# Mutations in an antibody Fv designed against Elongin-B

Target, Elongin-B: NTSQDVFLMIRRHKTTIFTDAKESSTVYELKRIVEGILKRPPEEQRLYKDDQLLEDTKTLGDCGFTSQTARPQAPATVGLALRTA

Starting Fv: VH: EVQLQESGPSLVKPSQTLSLTCSVTGDSVTRFEWSWIRKFPGNKLEYMGYILLGGDTYYHPSLKSRISITRDTSKNQYYLQLNSVTTEDTATYYCARGLLDYWGQGTSVTVSS VL: DIVLTQSPATLSVTPGDSVSLSCRASQSVNSLLHWYQQKSHESPRLLIKYASQRVSGIPSRFSGSGSGTDFTLSINSVETEDFGMYFCQQSATRNPTFGGGTKLEIK

Folding the sequences together gives this model.
């Protein structure tokens, strides 16, 4: 049971980040990927699926991002909001 | 490294069934979606169809009545079957992965009496 | 079906020229538009994904732009190895389609 890849479109305002991650990865691990790109630590990040705030300890799969819904040809959208520490 | 290789006949008679195999190494056919694309004489590409991780398939509407895409996870292969071929099915057939980031080398298929 | 119309059908240039290839969709594909190169006797090669994201290993002279219905592939200072066919492909629907292609050839 190797974890499947999910393909994501992480959006904030007019900015879009396309990335992939493992379905078994946690929301926190996704925030680390965002940190590498935007240079903002996970503590300043809020990630959303639709209007639902995602909890750091849940896997992307637990949040509803599966390899069948977050496809390479049609990535799933993750909302991003940034706050000051 | 991910590699895809098509295999099958290079010549098929009209009204017969074209059957092609894509052998995948370096990845699992259950980890990505897998596609068949063909290139006609004249450099036109057609996205024939694809099979998703869960096994659901989607096909080009013009082919839906005669196309089948299947896979064998134990052999790490997926297949194209195209029934009732005509000379208009003469093309180079490619298998490809995901966002078409990996392609096979292509196999030339001629449909002729 | 979403029709992708590529123009021009053929583009004749001298190495060193900068060029733009157009792909227009019959309805919005948002950013789910991808560009491929196919040289003689080779398989297609993914250049640009999601309208503007250059794939690892693709030279920086290639860039993509656009969203919705109008998309452009730009090649800054064409090199001799760039001649060949270029295709756009949309994945906005369950029936993905390719454009008709643009042939880039030496003048």
């Amino acid at each position: 049971n190797t974890s499947q890849d999910v393909f994501l479109m992480i959006r904030r305002h007019k900015t879009t980040i396309f990335t992939d991650a493992k379905e078994s990865s946690t929301v926190y691990e996704l925030k680390r990927i965002v940190e590498g790109i935007l240079k903002r630590p996970p503590e300043e990040q809020r990630l959303y699926k639709d209007d639902q705030l995602l909890e750091d300890t849940k896997t992307l799969g637990d949040c509803g991002f599966t390899s069948q819904t977050a496809r390479p040809q049609a990535p799933a959208t993750v909302g991003l909001a940034l706050r000051t520490a | 490294e991910v590699q895809l290789q098509e295999s099958g006949p290079s010549l098929v008679k009209p009204s017969q069934t074209l059957s092609l195999t894509c052998s995948v190494t370096g990845d699992s056919v259950t980890r990505f979606e897998w596609s068949w694309i063909r290139k006609f004489p004249g450099n036109k590409l057609e996205y024939m169809g694809y099979i998703l991780l869960g096994g659901d398939t989607y096909y080009h509407p013009s082919l839906k009545s005669r196309i089948s895409i299947t896979r064998d996870t134990s052999k790490n292969q997926y297949y194209l079957q195209l029934n009732s071929v005509t000379t208009e099915d003469t093309a180079t057939y490619y298998c490809a992965r995901g966002l078409l980031d990996y392609w096979g080398q292509g196999t030339s298929v001629t449909v002729s009496s | 079906d979403i029709v992708l119309t590529q123009s021009p059908a053929t583009l004749s240039v001298t190495p060193g020229d900068s060029v733009s290839l157009s792909c227009r969709a019959s309805q919005s594909v948002n950013s789910l538009l991808h560009w491929y190169q196919q040289k003689s006797h080779e398989s297609p090669r993914l250049l640009i994904k999601y309208a503007s994201q250059r794939v690892s290993g693709i030279p920086s002279r290639f860039s993509g732009s656009g969203s919705g219905t109008d998309f452009t592939l730009s090649i800054n200072s064409v090199e001799t190895e760039d001649f060949g066919m270029y295709f756009c492909q949309q994945s906005a629907t369950r029936n993905p389609t390719f454009g008709g292609g643009t042939k880039l050839e030496i003048k």

The site combines the target loop spanning Ser67 to Pro75, the strand residues Phe7, Phe18 and Lys22, and the segment around Gln4. Binder residues carry the prefix H: (heavy chain) or L: (light chain), while target residues have none. Numbering is sequential along each chain and follows no antibody scheme. All structures and changes in binding described here are computed, and none has been measured.

In the starting complex, CDR-H3 and CDR-L3 meet at Gln73. H:Glu33 forms a salt bridge with Arg71, which also rests against H:Leu52. H:Phe32 lies on Phe7, L:Tyr50 covers Phe18 and Pro75, and H:Arg31 and H:Leu53 contact Gln4. Each variant is made from and compared with the current lead, initially the starting Fv.

## The CDRs facing the Ser67 to Pro75 loop

H:G54N, in CDR-H2, has a strongly negative predicted effect. The original glycine only grazes Gln68, and asparagine adds a polar amide there. The variant cannot be placed reliably on the target, so its contacts offer no explanation.

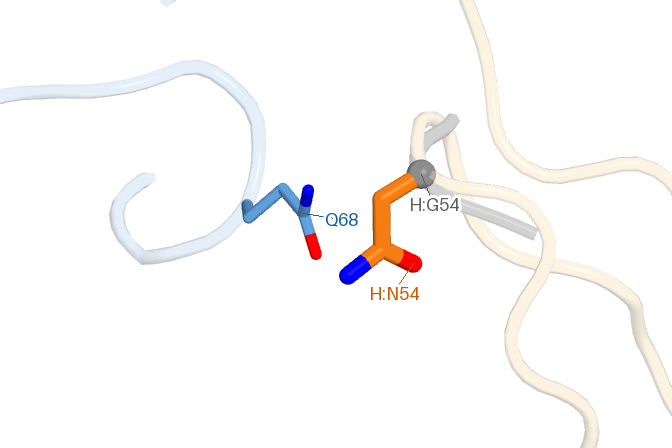
H:G54N near Gln68, laid onto the earlier design's pose, with the old residue in gray, the new one in orange and target residues in blue. Here and below, any dashes link polar atoms that lie close in one sampled model; the text follows the consensus of the predictions, so the two can differ.

With H:L99Y, in CDR-H3, the Fv is predicted to bind worse. Leucine lies against Pro72 and Gln73, whereas the tyrosine variant has no dependable modelled pose. An aromatic ring may be too bulky this close to the target loop.

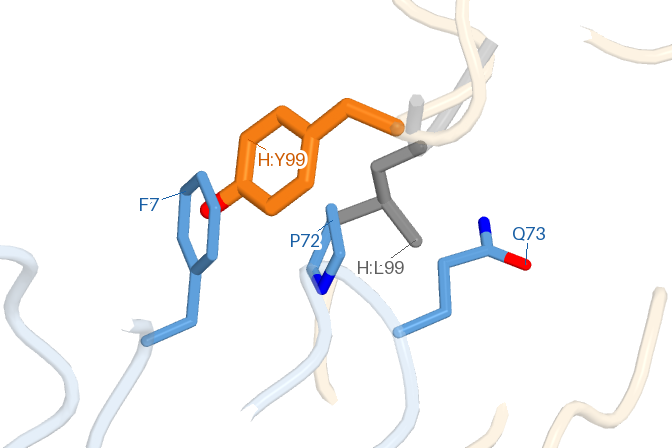
H:L99Y with Phe7, Pro72 and Gln73.

The neighbouring mutation H:G98L is predicted to make binding much weaker. H:Gly98 hydrogen-bonds to Gln73 through its backbone. The new complex is uncertain, but a leucine side chain could crowd the site or disfavor the backbone shape behind that bond.

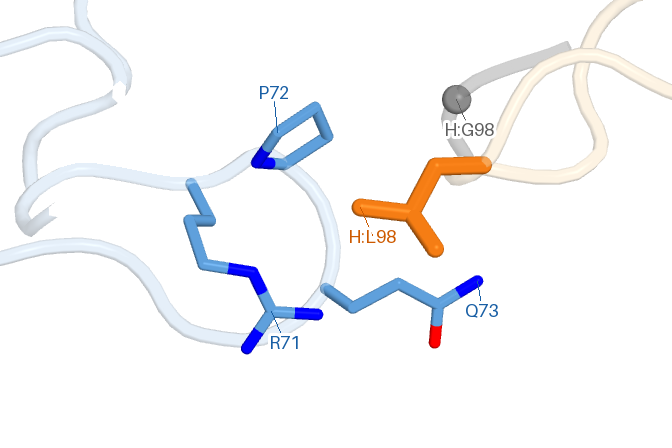
H:G98L laid onto the earlier pose, beside Arg71, Pro72 and Gln73.

The H:G54E variant is predicted to bind far worse. A long, negatively charged side chain replaces the glycine at the edge of Gln68, and no clear binding geometry emerges. Both added size and charge are possible causes.

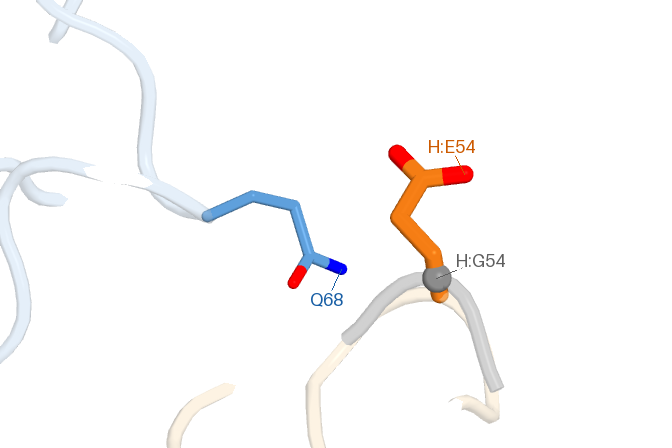
H:G54E with Gln68.

In CDR-L1, L:L32R has a large negative predicted effect. The leucine makes only glancing contact with Gln73 and Pro75, and the arginine's position is unresolved. A long, charged residue probably suits the nonpolar surface around Pro75 poorly.

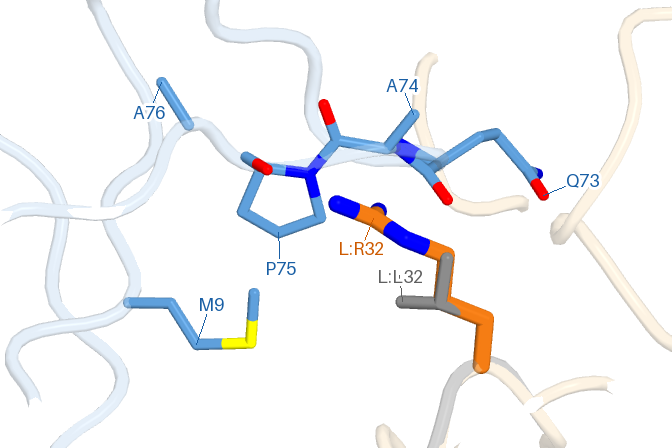
L:L32R laid onto the earlier pose, with Met9, Gln73, Ala74, Pro75 and Ala76.

H:G54Y gives a variant predicted to bind much more weakly. Tyrosine puts a large ring where glycine just reaches Gln68, and the resulting pose is unreliable. Since amide, acidic and aromatic side chains all fare badly here, this version of the Fv may depend on glycine's small size or backbone freedom.

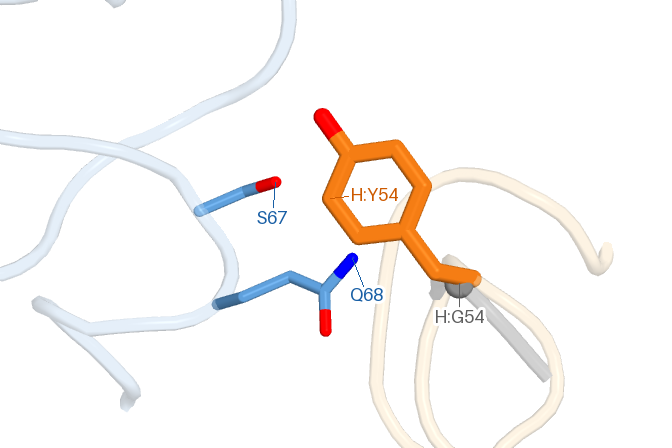
H:G54Y laid onto the earlier pose, next to Ser67 and Gln68.

For H:E33R, in CDR-H1, the predicted effect is strongly negative. The mutation removes the glutamate that pairs with Arg71 and puts a positive charge in its place. Losing the salt bridge and adding repulsion is the likely explanation, although there is no trustworthy structure to confirm it.

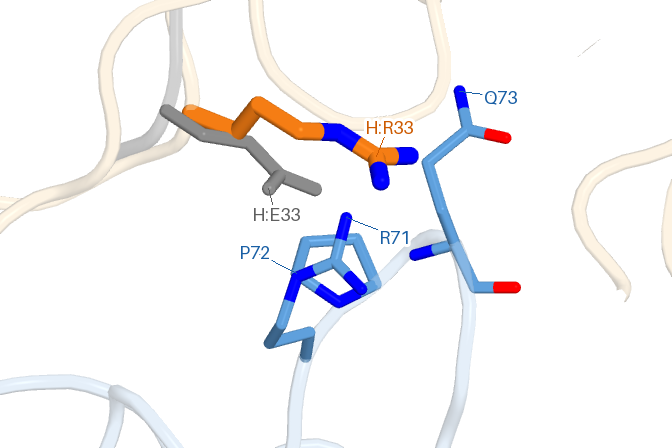
H:E33R laid onto the earlier pose, with Arg71, Pro72 and Gln73.

## The flanks at Phe18 and Gln4

L:Y50V, in CDR-L2, leaves predicted binding about the same. Tyrosine contacts Phe18 and Pro75 and hydrogen-bonds to the Pro72 backbone, while valine sits against Met9 and Phe18. Elsewhere, H:Glu33 gains packing with Arg71 and Pro72, and H:Leu99 trades Gln73 for Phe18. The H:Arg31 contact with Gln4 and the L:Ser91 hydrogen bond to the Gln73 side chain are lost. Gains and losses appear to cancel, and the tyrosine is kept.

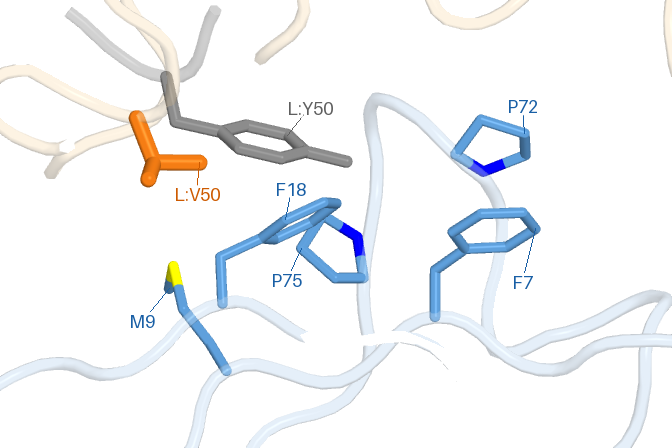
L:Y50V with Phe7, Met9, Phe18, Pro72 and Pro75.

The CDR-H2 variant H:L53F is predicted to bind more weakly. Leucine rests on Gln4, but the phenylalanine's contacts cannot be assigned with confidence. Both residues are hydrophobic, so the size or flat shape of the ring is the more plausible difficulty.

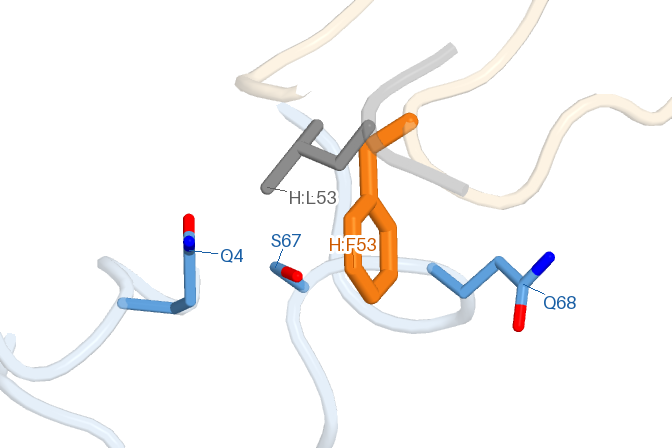
H:L53F with Gln4, Ser67 and Gln68.

## CDR-H3 and Gln73

H:L99I is predicted to be roughly neutral. Isoleucine retains leucine's contact with Gln73 but not with Pro72. H:Glu33 now reaches Pro72, and H:Tyr47 gains a hydrogen bond to the Gln73 side chain as L:Ser91 loses its own. Reshaping a residue of the same size seems only to redistribute contacts, and the starting Fv remains the current lead.

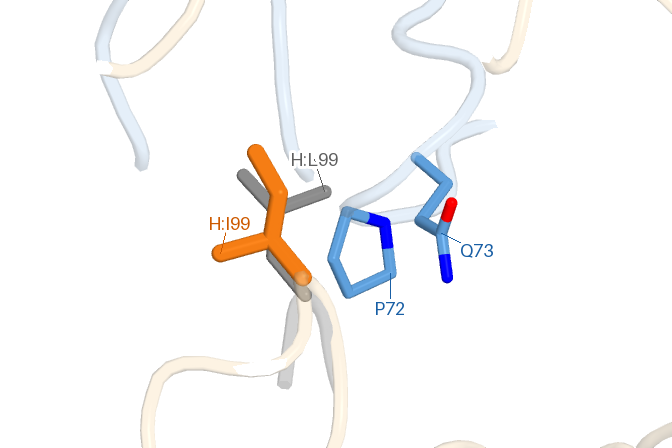
H:L99I with Pro72 and Gln73.

With H:L99G, the Fv is predicted to bind much more tightly. Leucine's packing against Pro72 and Gln73 gives way to a hydrogen bond from the glycine backbone to Gln73. The framework residue L:Tyr36 also gains a hydrogen bond to Gln73, and H:Glu33 packs against Arg71, although L:Ser91 loses its bond to the Gln73 side chain.

Removing the side chain probably lets Gln73 settle among polar groups between the heavy and light chains. This reading also fits the neutral isoleucine and the unfavorable, larger tyrosine. H:L99G is carried forward as the current lead.

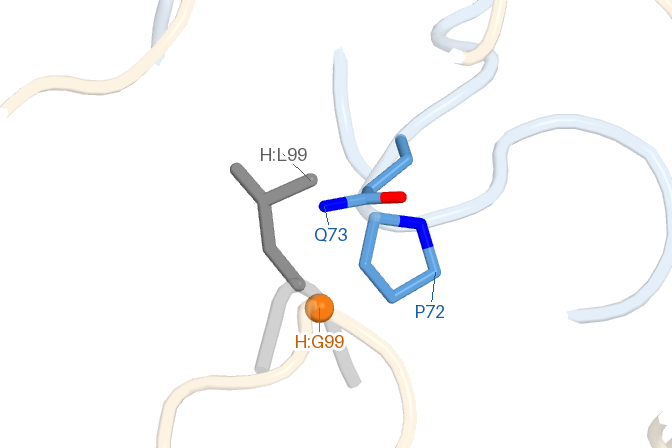
H:L99G with Pro72 and Gln73.

## The heavy chain around Arg71 and Gln73

H:Y50F, in CDR-H2, makes little difference to predicted binding. Tyrosine only brushes Arg71, whereas phenylalanine lies more fully against it. However, L:Arg94 now comes close to Arg71, and repulsion between them may offset the added packing. The mutation is not retained.

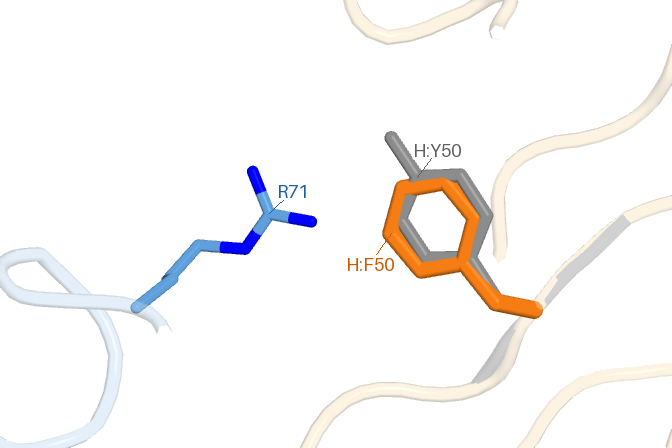
H:Y50F with Arg71.

At the same position, H:Y50E has a negative predicted effect. Although the tyrosine sits near Arg71, the glutamate forms its salt bridge with Arg83. The binder shifts on the target, and L:Leu32 loses its packing with Pro75. The new charge pair apparently does not make up for the displacement and the missing ring.

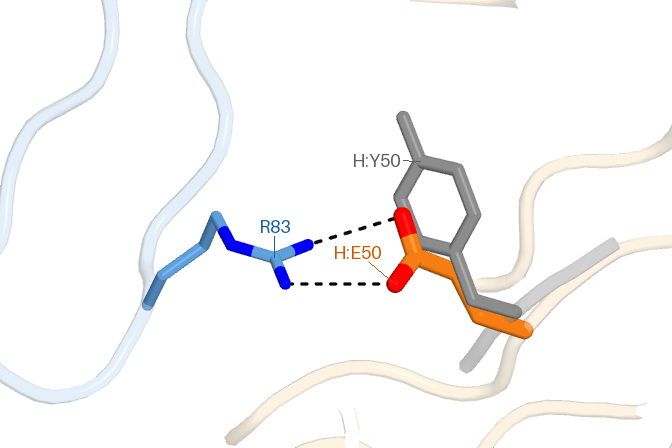
H:Y50E with Arg83, showing the old binder laid onto the new pose.

The H:G99D variant is predicted to bind far more weakly. Glycine's backbone bonds to Gln73 in the current lead, and no convincing pose is found with aspartate. A carboxylate would plausibly refill the space and be costly to bury away from water. Glycine stays.

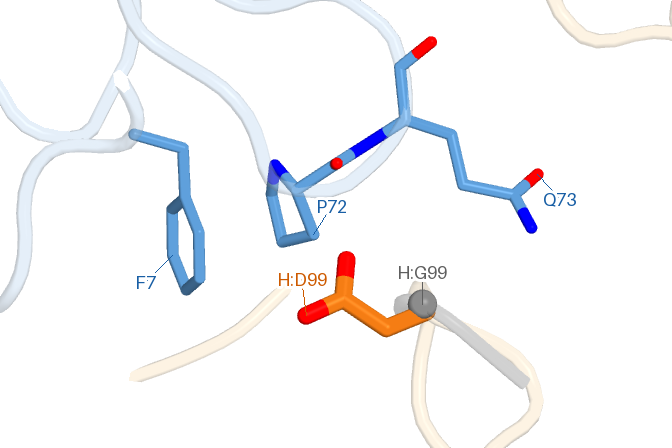
H:G99D laid onto the earlier pose, with Phe7, Pro72 and Gln73.

## The rim at Gln68 and Gln4

H:G54N, now made alongside H:Gly99, has a positive predicted effect. Asparagine packs against Gln68, which glycine scarcely reaches, and H:Tyr50 gains packing with Arg71. The same mutation is strongly unfavorable in the starting Fv, so its effect depends on the residue at H:99. The changed fit around Gln73 may position CDR-H2 to accept the side chain. This variant becomes the current lead.

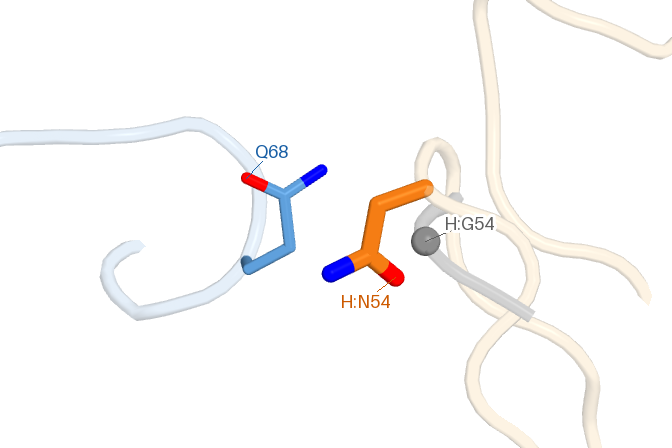
H:G54N with Gln68.

H:T30V, in CDR-H1, leaves predicted binding essentially unchanged. Threonine and the similarly shaped valine both make only marginal contact with Gln4, which may be why the hydroxyl matters little. H:Arg31 gains a hydrogen bond to the Thr2 backbone without evident benefit, and the threonine is kept.

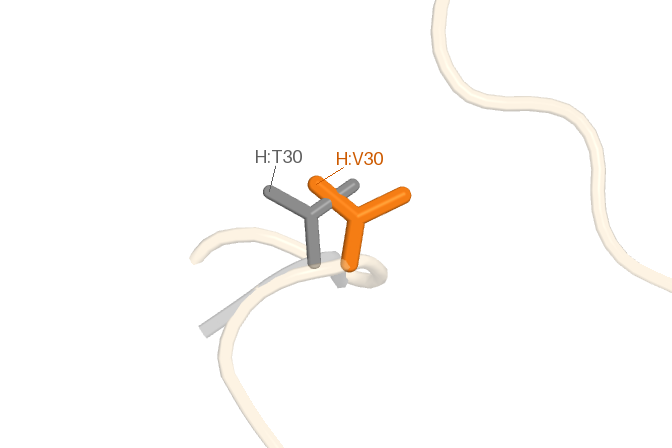
H:T30V, with no target residue close enough to be drawn.

## The complete interface

The best design overall is H:G54N + H:L99G. It is predicted to bind far better than the starting Fv, and its interface is modelled with moderate confidence.

Final Fv: VH: EVQLQESGPSLVKPSQTLSLTCSVTGDSVTRFEWSWIRKFPGNKLEYMGYILLNGDTYYHPSLKSRISITRDTSKNQYYLQLNSVTTEDTATYYCARGGLDYWGQGTSVTVSS VL: DIVLTQSPATLSVTPGDSVSLSCRASQSVNSLLHWYQQKSHESPRLLIKYASQRVSGIPSRFSGSGSGTDFTLSINSVETEDFGMYFCQQSATRNPTFGGGTKLEIK

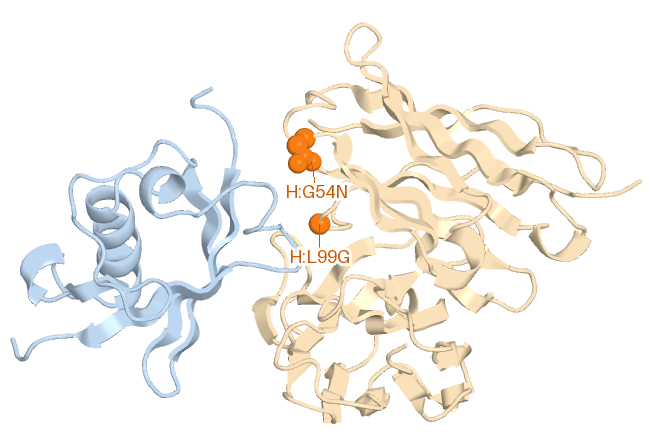
The whole final complex, with the target in pale blue, the binder in pale orange and the side chains that differ from the start as orange spheres.

The predictions favor a binder that gives Gln73 room and polar partners. The H:Gly99 backbone, L:Tyr36 and L:Gln89 hydrogen-bond to it, L:His34 lies against it, and L:Ser91 holds its backbone. Glycine is the best residue tried at H:99, even though leucine makes reasonable-looking contacts there, and it is also preferred to leucine at H:98.

At Arg71, the predictions favor the negative charge of H:Glu33, supported by H:Leu52 and an aromatic ring at H:50. Nonpolar side chains cover the surrounding surface, with H:Phe32 on Phe7 and Pro72, L:Leu32 on Pro75, and L:Tyr50 on Phe18 and Pro75. Valine does about as well at L:50 in the starting Fv. On the rim, H:Leu53 suits Gln4 and Ser67, and the amide of H:Asn54 suits Gln68 once H:Gly99 is present.

The predictions disfavor positive charge at H:33 or L:32, acidic residues at H:50 or H:99, and added bulk at H:53, H:98 or H:99. Every side chain tried at H:54 is unfavorable alongside H:Leu99, and only asparagine is tested again alongside H:Gly99. Its reversal suggests that a rejected rim mutation can be worth revisiting after the centre of the interface changes.